Interviewer: An aspartate on a helix of the target, an acyl carrier protein, sits against a loop of our nanobody binder. Here are the sequences.

Target: MISEAEVYSAMREIFSDVFMRDDIEISPSLSAKDVKEWDSFKNVEVILATETYFTVKLTSAEIDNLRTLSDLVRIAAQRGRLPAHPA

Starting binder: QVQLVESGGSLVQPGGSLRLSCAASGRTSTVAQMGWFRQAPGKEREFVAAISRLGFRINYADSAKGRFTLSRDNTKNTVYLQMNSLKPDDTAVYYCAAGRRFRLATQSEEYAYWGQGTQVTVSS

Computed backbone of the complex, before any changes:
């Protein structure tokens, strides 16, 4: 397990990379409604980037039940790992 | 503040393959994108490919699509350009570049840091 604080910090980098913006505010309640470019294709990219970054695979049921960022963070914190990343 | 060192340039026969590397050092936390440009004799420097910091987004020039693959190893702050099916008109000095903006830019002016270049020669 990794802390949710560590996961939120990584999510900031993931979203910046996937959306190519550095102005998305990362919070537990963040959802597609808050980001204009977050359509269904981008949603798949966010999930895939999260899976790749944390070496974790979400089930179809978990994907279907995602409502806000906190749901994704919880899964990554419980079942994922932080990569070995140089500073 | 960021140093880029290219390697891997060589003489290769048409149809061959070559892998270029670019190692970044210094204040690499400020780098949002890294890419490759090339300049053939008598031509302007042209965009080849760029990759985002985590590698989730990649942009290729039309001339590179299908033949070149850009990837990165975040544990080493290194990007790699795998070049396959090389042709004589791929002959150029290849430059690694790094930018601070979250944009996979095709214009060289968007890149703040540059390497010294590595020569790729494709000749029969």
């Amino acid at each position: 397990m990794i802390s949710e604080a560590e996961v939120y910090s990584a999510m900031r980098e993931i979203f910046s990379d996937v959306f190519m913006r550095d102005d998305i505010e990362i919070s537990p309640s963040l959802s597609a409604k808050d980001v204009k470019e977050w359509d269904s294709f981008k949603n798949v990219e966010v999930i895939l980037a999260t899976e790749t970054y944390f070496t974790v695979k979400l089930t179809s049921a978990e994907i279907d039940n995602l409502r806000t960022l906190s749901d994704l963070v919880r899964i990554a914190a419980q079942r994922g790992r932080l990569p070995a990343h140089p500073a | 503040q960021v140093q880029l060192v290219e390697s891997g340039g060589s003489l290769v026969q048409p149809g061959g393959s070559l892998r270029l590397s670019c190692a970044a050092s210094g204040r690499t936390s400020t780098v949002a994108q890294m890419g490759w440009f090339r300049q053939a004799p008598g031509k302007e420097r042209e965009f080849v490919a760029a990759i985002s910091r985590l590698g989730f987004r990649i942009n290729y020039a039309d001339s590179a699509k299908g033949r070149f693959t850009l990837s990165r190893d975040n544990t080493k702050n290194t990007v790699y350009l795998q070049m396959n099916s090389l042709k004589p008109d791929d002959t150029a000095v290849y430059y690694c570049a790094a930018g601070r903006r979250f944009r996979l830019a095709t214009q060289s002016e968007e890149y703040a840091y540059w390497g010294q270049g590595t020569q790729v020669t494709v000749s029969s």

What surrounds that aspartate?

Designer: Numbering each chain sequentially, it is the target's Asp17. The binder's CDR2 hydrogen-bonds to it, while CDR3 lies against the target's Met20 loop. All structures and binding outcomes here are computed, not measured.

Interviewer: Do Ser52 to Lys, Phe102 to Lys and Leu104 to Phe make a better binder?

Designer: No, a far poorer one is predicted, with no reliable pose. Ser52 in CDR2 originally bonds to the target's Asp17, and all three residues touch its Met20. Any of these substitutions could be responsible.

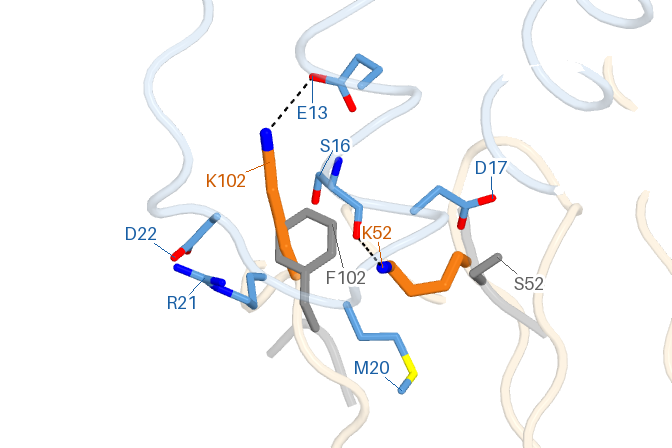
Phe102 to Lys and Ser52 to Lys near target Asp17 and Met20, with old side chains gray, new ones orange and target residues blue. Only one of the repeated predictions is pictured each time, with dashes for its possible hydrogen bonds; only those that persist from model to model count as bonds in the text.

Interviewer: Is binding worse with Arg53 to Asn, Gly55 to Asn and Phe56 to Arg?

Designer: Yes, far worse in the prediction, which finds no convincing placement. These CDR2 positions surround the target's Asp17. Losing Phe56's packing or Gly55's flexibility might matter.

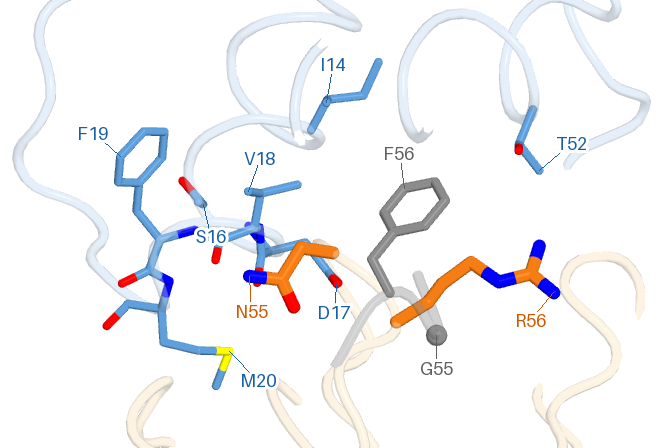
Phe56 to Arg and Gly55 to Asn, overlaid on the earlier pose near target Asp17 and Val18.

Interviewer: Is Ser52 to Asp alone a gain or a loss?

Designer: Seemingly a large loss, with no dependable computed pose. Serine's hydroxyl bonds to the target's Asp17, which would probably repel another carboxylate.

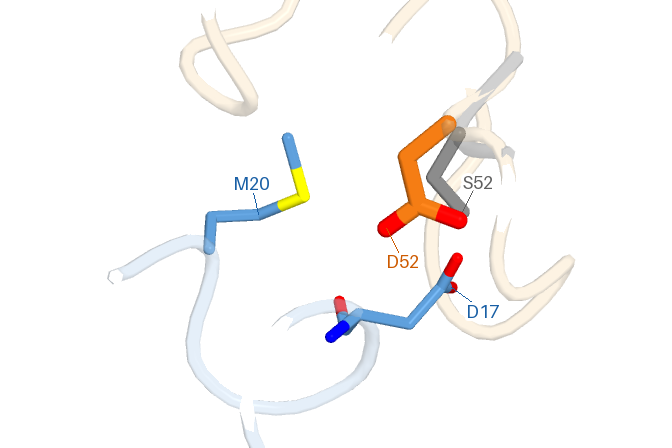
Ser52 to Asp, overlaid on the earlier pose beside target Asp17 and Met20.

Interviewer: Is Leu54 to Phe worth synthesizing for tighter binding?

Designer: No, it is expected to bind far worse, and its placement is uncertain. Leu54 in CDR2 nestles among the target's Glu13, Ile14, Asp17 and Tyr53. A rigid ring may not fit there.

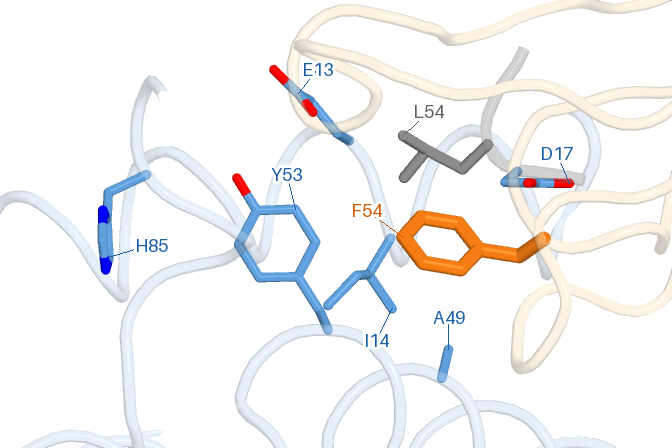
Leu54 to Phe near target Glu13, Ile14 and Tyr53.

Interviewer: Do Arg53 to Tyr, Leu54 to His and Arg103 to Tyr improve on the current lead?

Designer: No, predicted binding is far poorer, without a credible pose. Arg53's backbone bonds to the target's Asp17, and Arg103 in CDR3 only grazes its Met20. Replacing Leu54 with another ring is a suspect, though not isolated here.

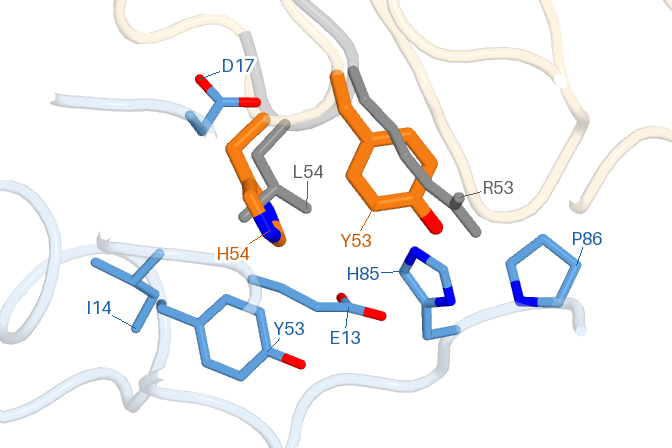
Leu54 to His and Arg53 to Tyr, overlaid on the earlier pose near target Glu13 and Tyr53.

Interviewer: Is the variant with Arg57 to Lys, Phe102 to Leu and Leu104 to Lys worse?

Designer: Yes, it is modelled as weaker. Lys57 in CDR2 gains a salt bridge to the target's Glu45 but stays near its like-charged Lys42. Leu102 trades packing on target Asp22 for a backbone bond to Arg21. Despite new polar contacts elsewhere, binder positions 104 and 52 both lose the target's Met20, which may explain the decline.

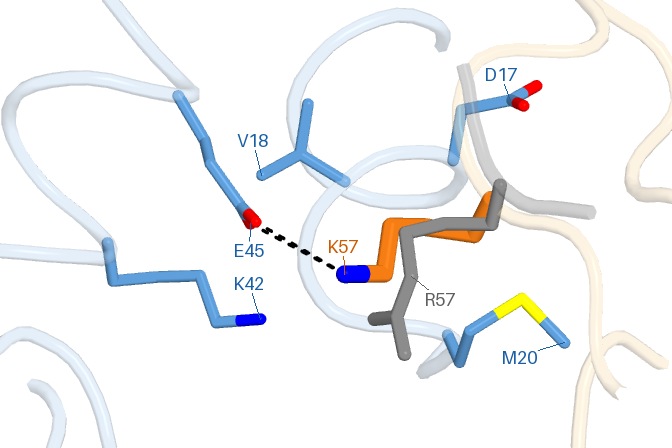
Arg57 to Lys near target Lys42 and Glu45.

Interviewer: Gain or loss for Leu54 to Glu, Gly55 to Thr and Phe56 to Arg?

Designer: A large predicted loss, with no trustworthy pose. Two hydrophobic packing residues become charged, and Glu54 would face the target's acidic Glu13 and Asp17. The individual effects cannot be separated.

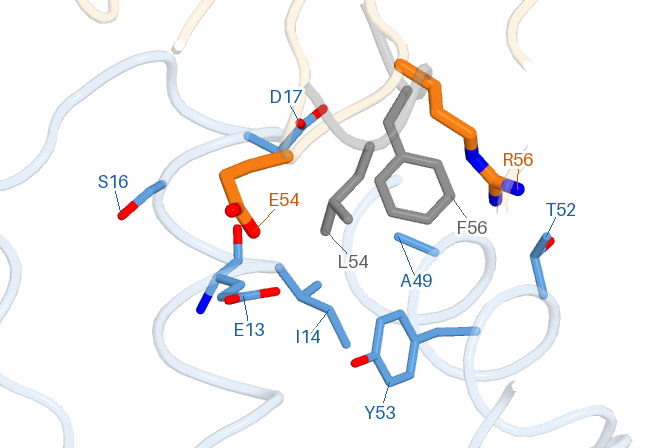
Leu54 to Glu and Phe56 to Arg, overlaid on the earlier pose near target Glu13, Asp17 and Ala49.

Interviewer: Are Phe56 to Ser, Phe102 to Arg and Ala105 to Ser worth making?

Designer: Likely yes: predicted binding improves, and this becomes the current lead. Ser56 gives up the target's Ala49 and Thr52 but adds a hydrogen bond to its Asp17, as does Gly55's backbone. Where Phe102 only packed, Arg102 also forms salt bridges with target Glu13, Asp17 and Asp22. Position 105 makes no steady contact either way. The polar additions plausibly help, but they arrive together.

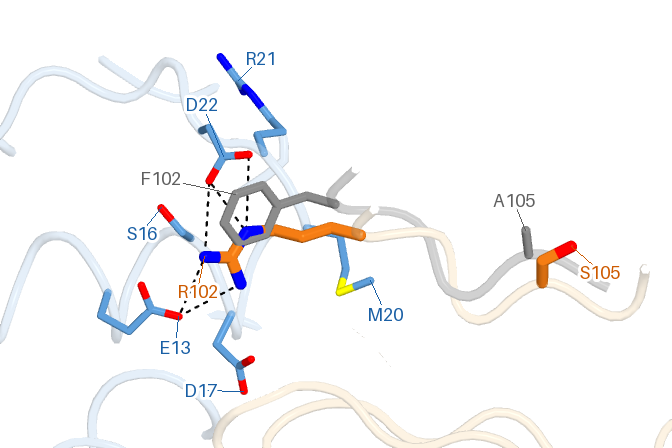
Phe102 to Arg and Ala105 to Ser, with target Glu13, Asp17 and Asp22.

Interviewer: Does Arg57 to Asn give a better binder?

Designer: Yes, in the prediction, so it joins the current lead. Arg57 packs on the target's Val18 and Met20 but sits near its Lys42. Asparagine keeps the Met20 contact and bonds to the backbone of target Asp17 and Val18, probably also relieving charge repulsion.

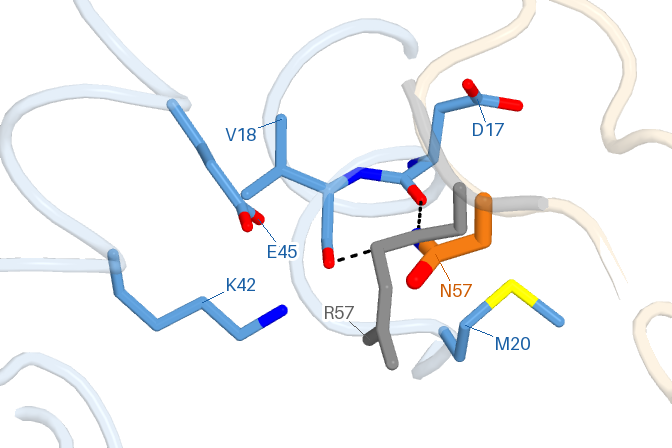
Arg57 to Asn near target Asp17, Val18 and Lys42.

Interviewer: Do Leu54 to Lys, Asn57 to Glu and Leu104 to Ser weaken binding?

Designer: Yes, severely, according to a prediction that yields no reliable pose. Both leucines provide hydrophobic packing, and glutamate cannot donate hydrogen bonds to the target's backbone as Asn57 can. Each could contribute.

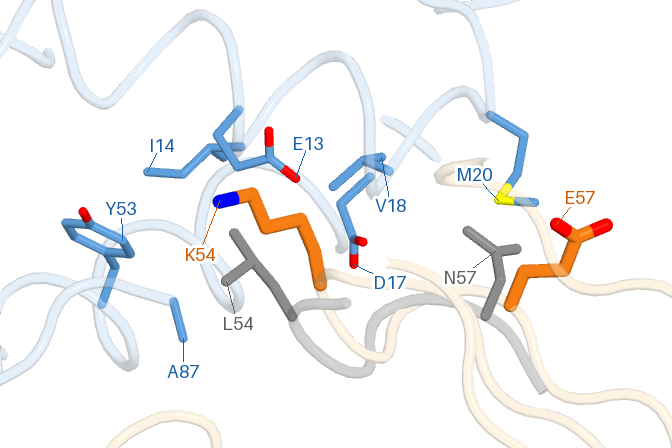
Leu54 to Lys and Asn57 to Glu, overlaid on the earlier pose near target Ile14, Asp17 and Val18.

Interviewer: Is Ser52 to Arg a gain or a loss?

Designer: Seemingly a large loss, with the modelled pose in doubt. Arginine complements the charge of the target's Asp17, yet fares badly, as aspartate does. That suggests this position needs serine's small hydroxyl.

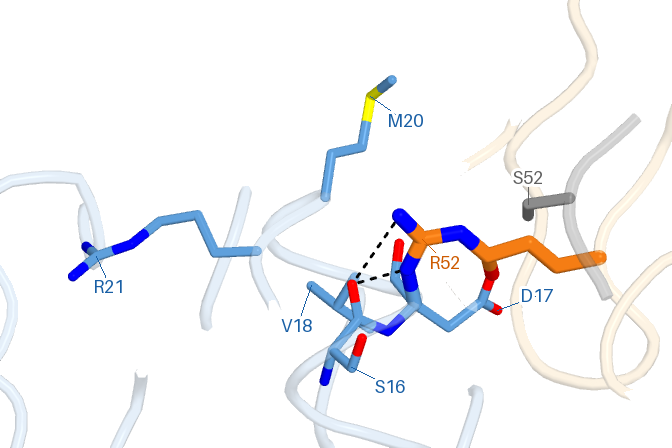
Ser52 to Arg near target Asp17 and Met20.

Interviewer: Is Arg53 to Lys worth synthesizing?

Designer: Probably not; predicted binding looks about the same, so the current lead stays. Lysine keeps the packing on the target's Glu13 and the backbone bond to its Asp17. It loses a hydrogen bond to target Ala87's backbone, apparently at little cost.

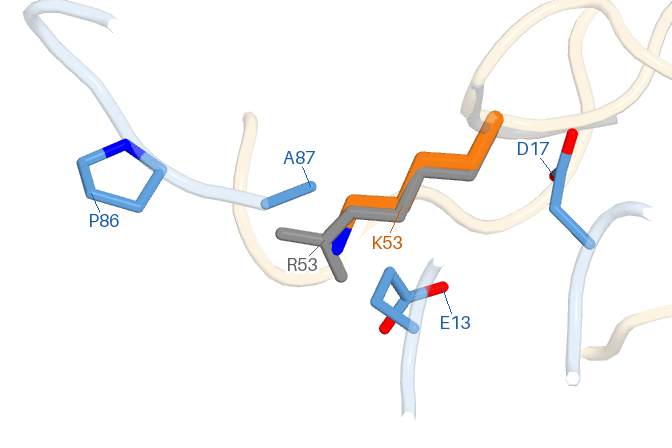
Arg53 to Lys near target Glu13, Asp17 and Ala87.

Interviewer: Do Arg53 to Phe, Leu54 to Ile and Arg102 to Ile make a better binder?

Designer: No, a far poorer one is expected, with no convincing placement. Two positive charges disappear beside the target's acidic helix, including Arg102's salt bridges, and Leu54's replacement branches differently. Any of these might be to blame.

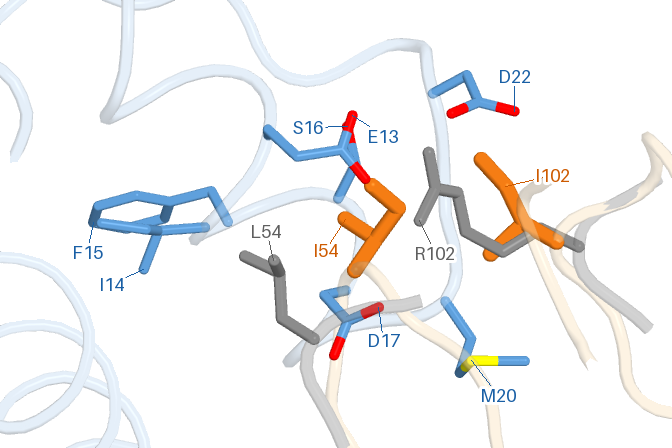
Arg102 to Ile and Leu54 to Ile, overlaid on the earlier pose near target Glu13, Asp17 and Asp22.

Interviewer: Is binding worse with Ala32 to Lys, Arg53 to Lys and Ala112 to Asp?

Designer: No, it is predicted to be better, and all three enter the current lead. Position 32 in CDR1, previously without steady contact, now forms a salt bridge with the target's Glu13. Lys53 packs on target Glu13 and Ala87, while position 112 in CDR3 stays out of contact. Since Lys53 alone changes little, Lys32 is the likeliest contributor, though it is not isolated.

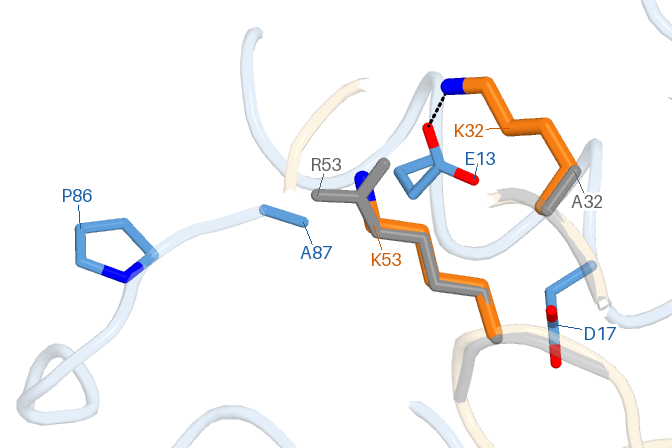
Arg53 to Lys and Ala32 to Lys near target Glu13 and Ala87.

Interviewer: Gain or loss for Arg102 to Leu?

Designer: A predicted loss. Leucine packs on the target's Met20, Arg21 and Asp22, but that apparently cannot replace arginine's salt bridges.

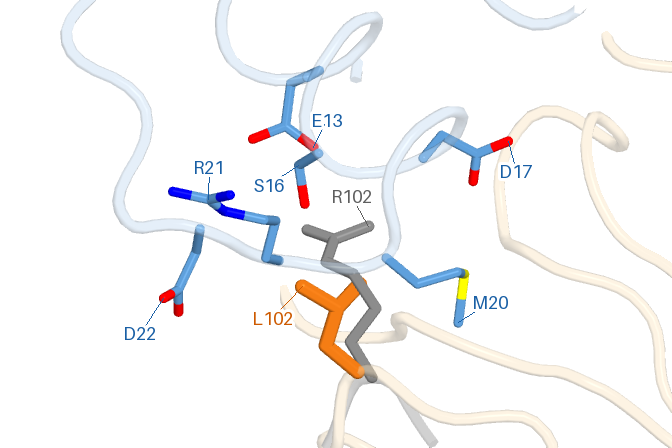
Arg102 to Leu near target Met20, Arg21 and Asp22.

Interviewer: Is Arg102 to Tyr worth making?

Designer: No, it is expected to bind worse. The ring lies against the target's Ser16, Asp17 and Met20, but the salt bridges vanish, suggesting that bulk cannot stand in for charge.

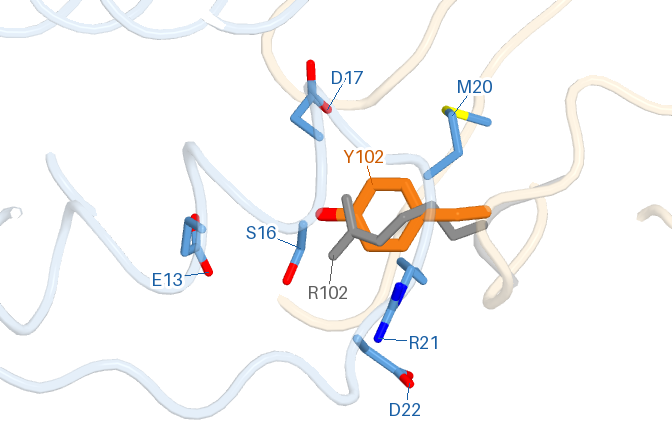
Arg102 to Tyr near target Ser16, Asp17 and Met20.

Interviewer: Does Arg102 to Asn make a better binder?

Designer: No, a far poorer one in the prediction. Asparagine bonds to the target's Ser16 and touches its Met20, but forms no salt bridges. It also offers less hydrophobic surface than leucine or tyrosine, perhaps explaining the steeper drop.

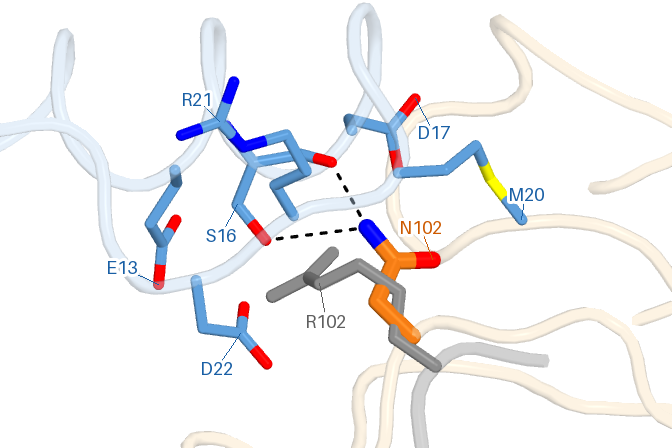
Arg102 to Asn near target Ser16 and Met20.

Interviewer: Which design comes out best overall?

Designer: The one carrying Lys32, Lys53, Ser56, Asn57, Arg102, Ser105 and Asp112. It has a confident modelled interface and is predicted to bind far better than the start.

Its sequence is: QVQLVESGGSLVQPGGSLRLSCAASGRTSTVKQMGWFRQAPGKEREFVAAISKLGSNINYADSAKGRFTLSRDNTKNTVYLQMNSLKPDDTAVYYCAAGRRRRLSTQSEEYDYWGQGTQVTVSS

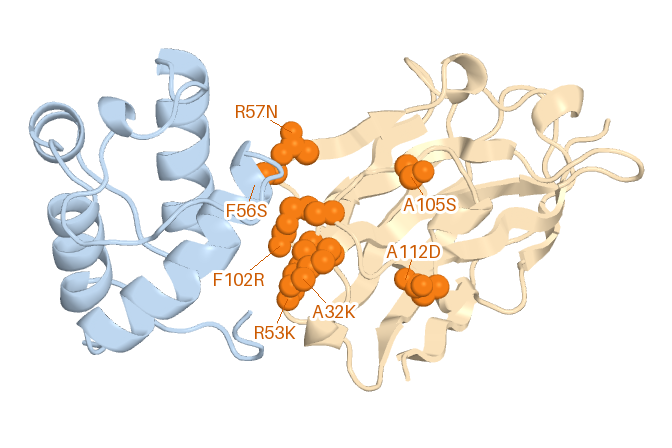
The whole final complex, target pale blue and binder pale orange, with side chains that differ from the start as orange spheres.

Interviewer: So what does this target want from a binder?

Designer: The predictions favor a CDR2 that cradles the target's Asp17 with backbone hydrogen bonds and small polar side chains: Ser52, Ser56 and Asn57. They favor Leu54 against the target's Ile14 and Tyr53, and Leu104 appears useful against its Met20. Positive charge suits the acidic patch, with Arg102 reaching target Glu13, Asp17 and Asp22, and probably Lys32 reaching Glu13. Binder position 53 accepts arginine or lysine. They argue against charged residues at 52, a ring at 54, arginine at 57 near the target's Lys42, and uncharged replacements for Arg102.